User: The target is a heme-binding protein from Actinomycetes.

Target sequence: MTLLFSAARTLVDDARERALELGKALSIAVVDYGGFTVLVERMDGARPMTPAIALSKAYSAAVMQRPTEMLENWRQSDPVFFTQVGRMGQHPIVATKGGYTLKRDGAILGGIGISGGSPDEDQQICEAVVAAAGFAVDFPAWAGARREANGHG

Starting minibinder sequence: GEESPETVKKDMKYLKKLADEFANEKDPEKRDKIADKIVALGDKYQGQPTYKEVMIKIFKYILEKYEKSN

Predicted starting complex, target first:
Amino acid sequence: MTLLFSAARTLVDDARERALELGKALSIAVVDYGGFTVLVERMDGARPMTPAIALSKAYSAAVMQRPTEMLENWRQSDPVFFTQVGRMGQHPIVATKGGYTLKRDGAILGGIGISGGSPDEDQQICEAVVAAAGFAVDFPAWAGARREANGHG
Amino acid sequence: GEESPETVKKDMKYLKKLADEFANEKDPEKRDKIADKIVALGDKYQGQPTYKEVMIKIFKYILEKYEKSN
């Protein structure tokens, strides 16, 4: 299953409309499952770095196959390892709010990223557009090996 | 790509080995050197259909190994 451009267009248009309702100027990025860019928009008035940040969030969510906020537990538990994994990406790997995996019918199709609002605003728009387009909104929490002990108890 | 099917198969096998070594290496300096090799293999295939398979396998494999070890 491949993420169609028309699907990316719809997601970005919806995100832009929701940003306008909040009075916010954002950048929105969508990438395919390999992390290749499909669409990036910078709204008028969005800060110049927001397209790059949105793209990093979309990329991270796609290749790590979970919303970017969920990577924070990994980053906190092993920040050196996390940084070193990030060296291998086409874009920075980030753990902040505002990046969401595009998953439907059990398949990872790509990622969406939003930058320019508060972290909560970026996240809320991601969740809303993903849900409205029929993509999965719930992802398993990152559990880490600490909770699944091999006899360490 | 210009790489033969045999070279692609060999590189993907080597990539999996490198990803496993990266995930298990505790020394940050040695881990960085392994990462350099992984990046070089990724760059070799940049712009080719195989590149998506390389990058997805790298991240998926490393993340799965890390979750099992931690």
């Amino acid at each position: 299953m491949t993420l169609l451009f028309s699907a990316a267009r719809t997601l970005v248009d919806d995100a832009r409309e929701r940003a306008l309702e909040l009075g916010k100027a954002l950048s929105i990025a969508v990438v395919d499952y390999g992390g290749f860019t499909v669409l990036v928009e910078r709204m008028d008035g969005a800060r110049p770095m927001t397209p790059a940040i949105a793209l990093s969030k979309a990329y991270s969510a796609a290749v790590m196959q979970r919303p970017t906020e969920m990577l924070e537990n990994w980053r906190q538990s092993d920040p050196v390892f996390f940084t070193q994994v990030g060296r291998m990406g086409q874009h920075p790997i980030v753990a902040t709010k505002g990046g969401y995996t595009l998953k439907r019918d059990g398949a990872i199709l790509g990622g969406i990223g939003i930058s320019g609002g508060s972290p909560d605003e970026d996240q809320q728009i991601c969740e809303a557009v993903v849900a409205a387009a029929g993509f999965a909104v719930d992802f398993p929490a990152w559990a880490g090996a600490r909770r699944e002990a091999n006899g360490h108890g | 790509g210009e790489e033969s099917p045999e070279t692609v198969k060999k590189d993907m096998k080597y990539l999996k080995k490198l990803a496993d070594e990266f995930a298990n290496e505790k020394d940050p300096e040695k881990r960085d050197k392994i990462a350099d090799k992984i990046v070089a293999l990724g760059d070799k295939y940049q712009g080719q259909p195989t590149y998506k398979e390389v990058m997805i396998k790298i991240f998926k494999y490393i993340l799965e190994k890390y979750e099992k070890s931690n």

All structures and outcomes here come from comparing computed models, not from measurements.

The first variant is F59N. The binder's F59 rests against target V63, M64, V85, M88 and G89. Does the mutation strengthen or weaken the complex?

Expert: It is predicted to strengthen it greatly, making this the best design so far. N59 hydrogen-bonds to the target's Y59 and G34 backbone while still touching V63. The binder shifts, bringing its M55 against target G89 and Q90 and its I58 against M88, though a few other contacts go. A small amide probably suits these polar partners better than a ring that cannot form such bonds.

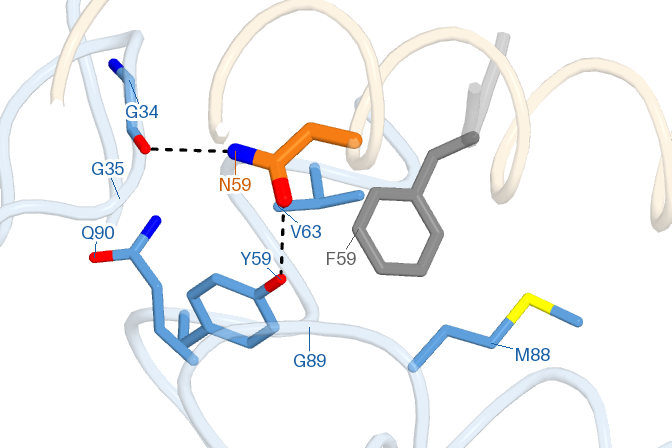
F59N, with the old side chain in gray, the new one in orange, and target residues including G34, Y59 and V63 in blue. Each close-up shows one of several predicted models, with close polar atoms joined by dashes; only those that persist from model to model count as bonds in the text.

User: Binder G42, in helix 2, has no consistent contact with the target. Tell me whether G42R gains or loses affinity.

Expert: Neither; predicted affinity is about the same, so G42 stays. The arginine hydrogen-bonds to the backbone of target R87, M88 and G89, but two contacts elsewhere disappear. The cost of fixing a long, flexible side chain in place may also offset the new bonds.

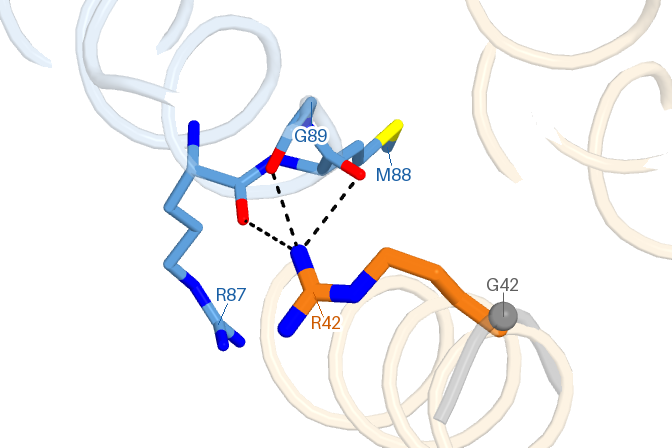
G42R beside target R87, M88 and G89.

User: Y66, in the binder's helix 3, lies against target M64, L71 and W74. Tighter or looser binding after Y66L?

Expert: Looser, in the prediction, so the mutation is dropped. Leucine keeps target W74 and reaches F81, V85 and W142, but leaves M64 and L71. This patch of methionine and aromatic residues may prefer a broad ring to a branched side chain.

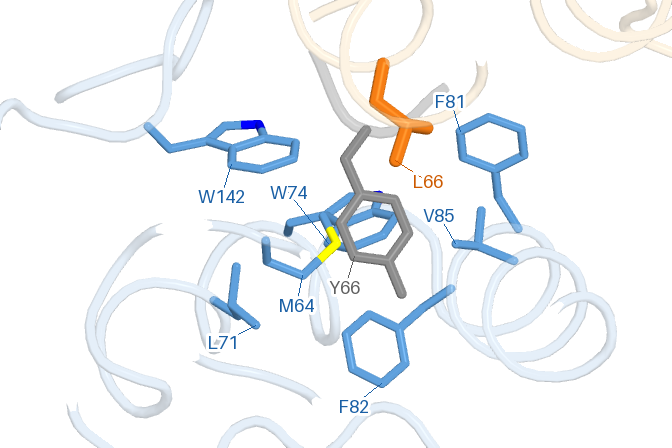
Y66L among target M64, L71, W74, F81, V85 and W142.

User: Next is K65F/Y66I/S69Q/N70Y, at the binder's C-terminal end. K65 touches target F81 and V85; Y66 touches M64, L71 and W74; S69 touches F81; and N70 meets W142 and hydrogen-bonds to W74 and the A145 backbone. Does this variant lose or gain affinity relative to the best design so far?

Expert: It gains predicted affinity, and all four mutations carry forward. F65 adds target M88 to the lysine's partners, I66 keeps M64 and W74, and Q69 stays on F81. Y70 lies against target W74 and S77 and bonds to the W74 backbone. Greater coverage of nonpolar surface may help, but no single mutation can take the credit.

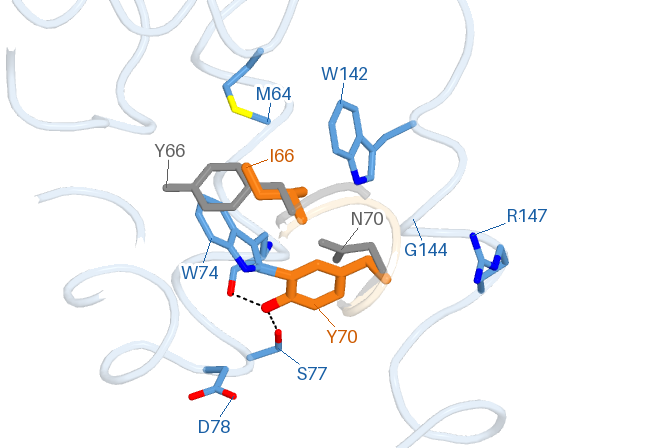
N70Y and Y66I near target M64, W74, S77 and W142.

User: Binder I66 now touches target M64 and W74. Does I66Y, which restores the tyrosine, strengthen or weaken the complex?

Expert: It strengthens the modelled complex and is kept. Y66 holds both contacts and also reaches target W142, forming a hydrogen bond with it. Tyrosine has now outdone both leucine and isoleucine, suggesting that the site favors a ring and that the previous variant improved despite Y66I.

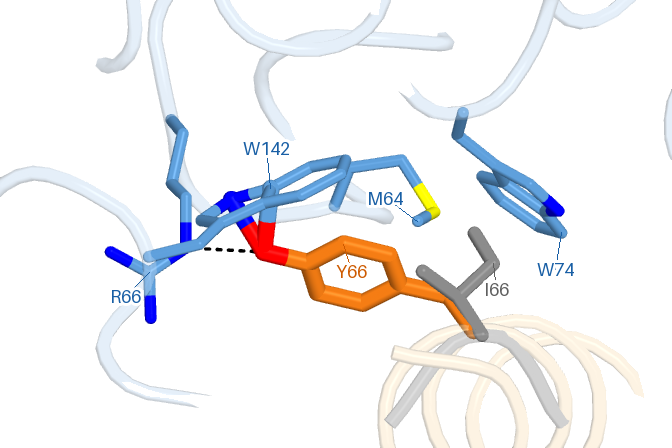
I66Y with target M64, R66, W74 and W142.

User: The binder's last residue, Y70, leans on target W74 and hydrogen-bonds to its backbone and to S77. Tell me whether Y70Q gains or loses affinity.

Expert: Neither; computed affinity holds steady, and Y70 remains. Glutamine gives up both bonds but touches target W74 and W142, while binder E67 also meets W142. The chain end seems able to trade one set of contacts for another.

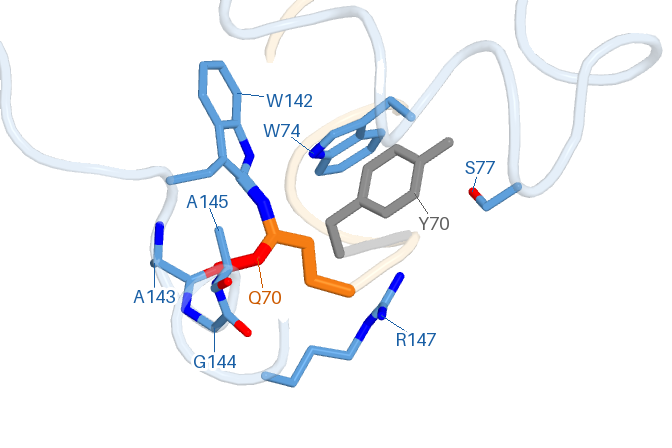
Y70Q near target W74, S77 and W142.

User: Binder Q69 sits against target F81. Tighter or looser after Q69S?

Expert: Neither, really, according to the prediction, so Q69 stays. The shorter serine only grazes target F81, which suggests that this contact contributes little.

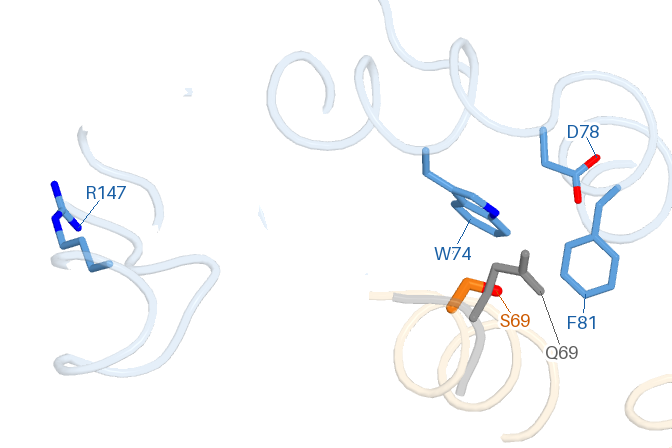
Q69S alongside target W74, D78 and F81.

User: F22, in the binder's helix 1, nestles among target F81, Q84, V85 and M88. Does F22P lose or gain affinity against the best design so far?

Expert: It is predicted to lose affinity, and F22 is retained. Proline makes no lasting contact with the target, and binder I58, I62 and F65 each lose a contact, although others form. The likely cause is removal of a large ring from a hydrophobic patch. Proline may also distort the helix, since it lacks a backbone hydrogen-bond donor.

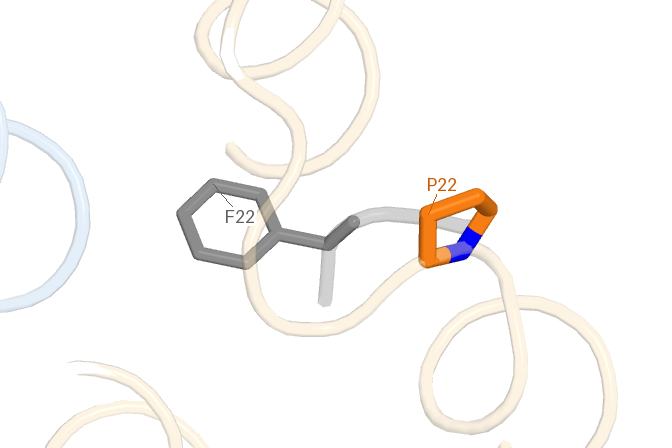
F22P, with the old binder overlaid on the new pose and no target residue near enough to draw.

User: Binder Y66 contacts target M64, W74 and W142, with a hydrogen bond to W142. Does Y66F strengthen or weaken the complex?

Expert: It does neither in the models, so tyrosine stays. Phenylalanine loses target W142 but keeps M64 and W74 and adds F81, F82 and V85. Taken with the leucine and isoleucine results, this suggests that the aromatic ring matters more than its hydroxyl.

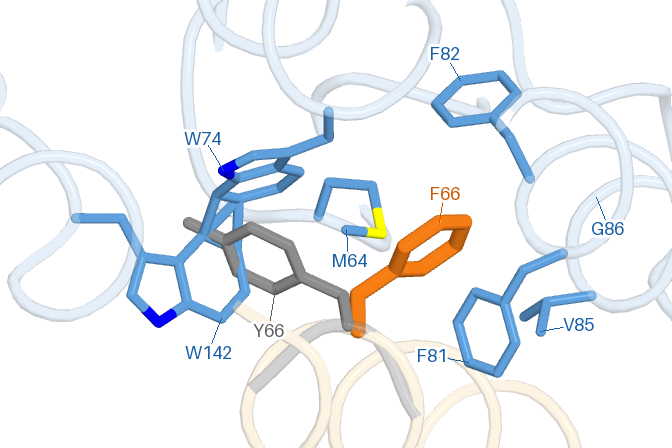
Y66F amid target M64, W74, F81, F82, V85 and W142.

User: Binder I62, in helix 3, fits against target V63, V85, M88 and I93. Tell me whether I62F gains or loses affinity.

Expert: Neither; expected affinity is essentially unchanged, and I62 is kept. The ring exchanges target I93 for G89 and holds the other three. Binder A35 and V39 come to touch target M88 as binder I58 and F65 leave it. The interface appears to absorb the extra bulk by rearranging, without net benefit.

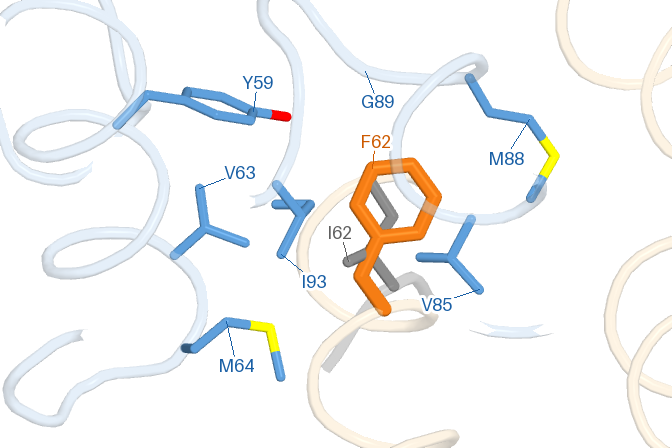
I62F with target V63, V85, M88, G89 and I93.

User: D32, in the binder's helix 2, makes a salt bridge and a backbone hydrogen bond with target R87. Tighter or looser after D32S?

Expert: No real change is predicted, so D32 stays. Serine preserves the backbone bond and replaces the salt bridge with a hydrogen bond to target R87. Elsewhere, binder Q69 and Y70 gain bonds to target D78 while a few contacts lapse. A neutral polar residue seems sufficient here.

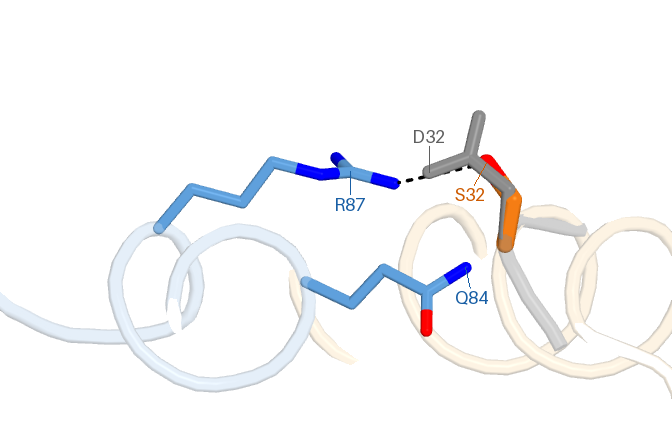
D32S beside target Q84 and R87.

User: Binder F65 presses on target F81, V85 and M88. Compared with the best design so far, does F65L lose or gain affinity?

Expert: It gains computed affinity and becomes the best design so far. Leucine keeps target V85 and M88 but lets go of F81. Binder V39 now reaches M88, and binder Q69 and Y70 bond to target D78, with Y70 losing its bond to S77. A smaller hydrophobic residue may let its neighbors settle more closely. The D78 bonds alone are a doubtful explanation, since they also appear with D32S.

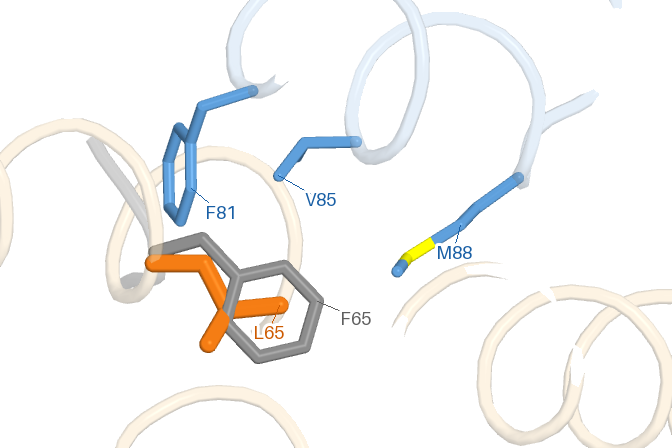
F65L next to target F81, V85 and M88.

User: Now R31K/K52M/I58E/E67L. Binder R31 touches target F81 and hydrogen-bonds to Q84, K52 lies on Y33 and F36, I58 meets M88, and E67 just brushes W74 and W142. Does the combination strengthen or weaken the complex?

Expert: It weakens the predicted complex severely, and none of it is carried forward. None of the four new residues holds a stable contact with the target. The binder shifts, its I56 leaving target G34 and its I62 leaving V63 and I93. Placing a charge beside target M88 or losing the bond to Q84 could each hurt, but the effects cannot be separated here.

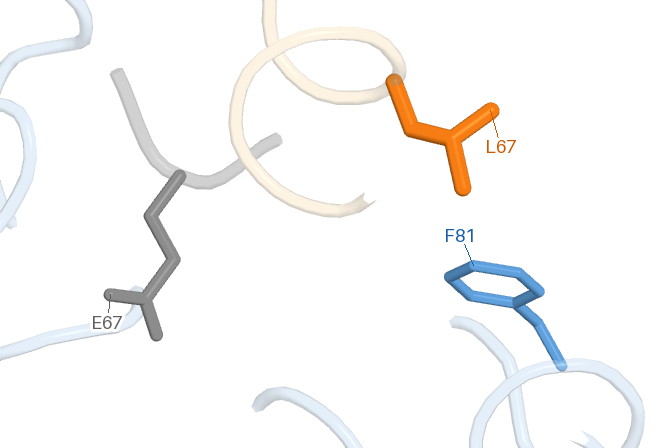
E67L and target F81, with the old binder overlaid on the new pose.

User: Binder L63 contacts target M64, Q65 and W142. Tell me whether L63V gains or loses affinity.

Expert: Neither; modelled affinity is much the same, so L63 remains. Valine keeps target M64 and picks up the target's V63, but no longer reaches Q65 or W142. Those two contacts appear dispensable at this position.

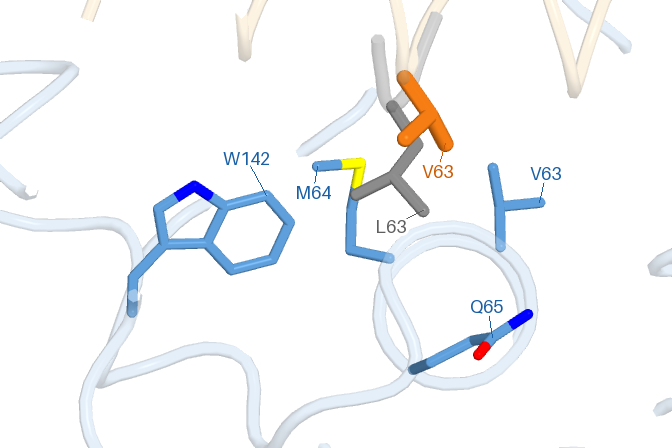
L63V near the target's V63, M64, Q65 and W142.

User: Binder D32 still has its salt bridge and backbone bond to target R87. Tighter or looser after D32E?

Expert: Neither, as computed, and D32 stays. The longer glutamate keeps both interactions and adds a hydrogen bond to target Q84. That bond may do little more than replace one with water, and the position seems tolerant of different polar residues.

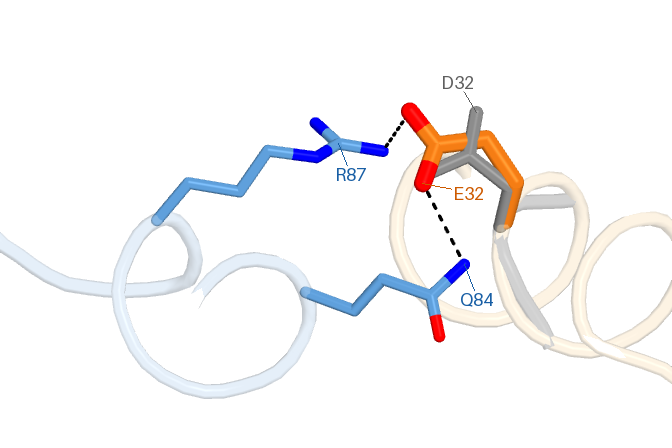
D32E with target Q84 and R87.

User: Binder N59 touches target Y59 and V63 and hydrogen-bonds to Y59 and the G34 backbone. Does N59D lose or gain affinity relative to the best design so far?

Expert: It loses predicted affinity, so N59 is kept. Aspartate maintains the interactions with target Y59 and V63 but loses the G34 bond. The links from binder V39 to target M88 and from binder Q69 to target D78 also go. Aspartate has nearly the shape of asparagine, but its side chain is charged and cannot donate a hydrogen bond. Phenylalanine cannot donate one either, so the amide's donor group is probably what this site rewards.

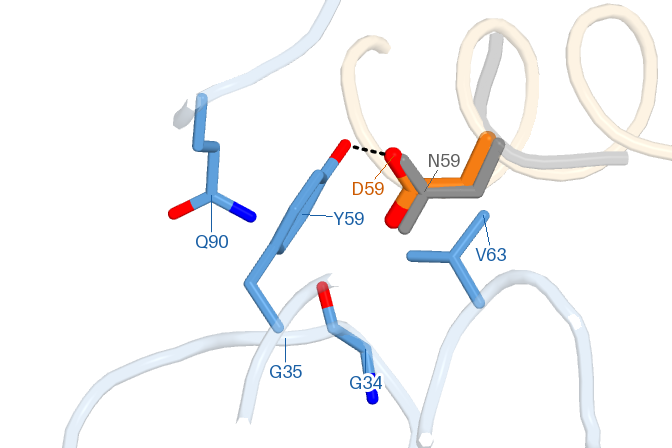
N59D among target G34, Y59 and V63.

User: With L65 in place, binder Q69 hydrogen-bonds to target D78 as well as touching F81. Does Q69S strengthen or weaken the complex in this setting?

Expert: It is predicted to do neither, and Q69 stays. Serine still touches target F81 but lacks the D78 bond, another sign that this bond adds little.

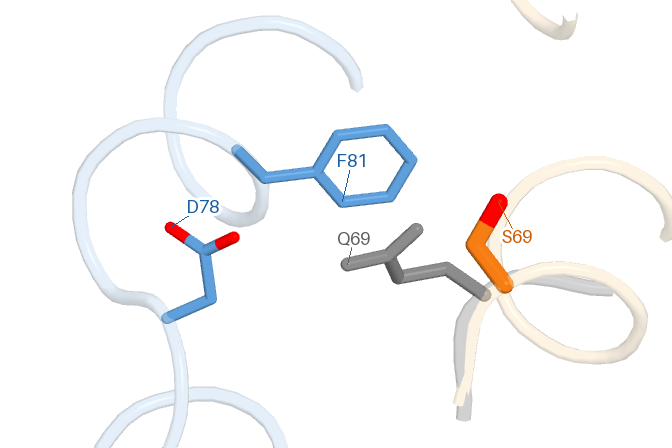
Q69S beside target D78 and F81.

User: Which design ranks best overall?

Expert: The one carrying F59N/K65L/S69Q/N70Y relative to the start. It is predicted to bind far better than the starting design, and its interface is modelled with confidence.

Final sequence: GEESPETVKKDMKYLKKLADEFANEKDPEKRDKIADKIVALGDKYQGQPTYKEVMIKINKYILELYEKQY

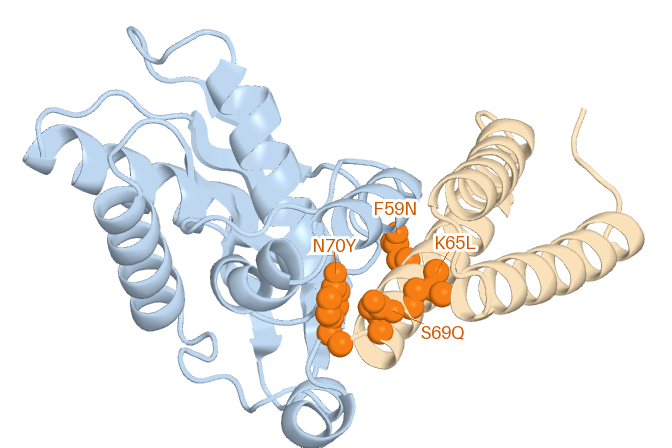
The whole final complex, with the target in pale blue, the binder in pale orange, and side chains that differ from the start as orange spheres.

User: What does this target want from a binder?

Expert: The predictions favor a hydrophobic face over target M64, W74, F81, V85 and M88, beside one specific polar contact: binder N59, bonded to the target's Y59 and G34 backbone. On that face of the binder, they favor phenylalanine at 22, an aromatic ring at 66, and leucine over phenylalanine at 65. Position 62 accepts isoleucine or phenylalanine, and 63 leucine or valine.

Binder positions 32, 42, 69 and 70 tolerate the alternatives tested, and extra hydrogen bonds there bring no clear predicted gain.

The predictions argue against phenylalanine or aspartate at 59, proline at 22, and leucine or isoleucine at 66. They also favor keeping binder R31, K52, I58 and E67 over their joint replacement, though which of those matters most is unresolved.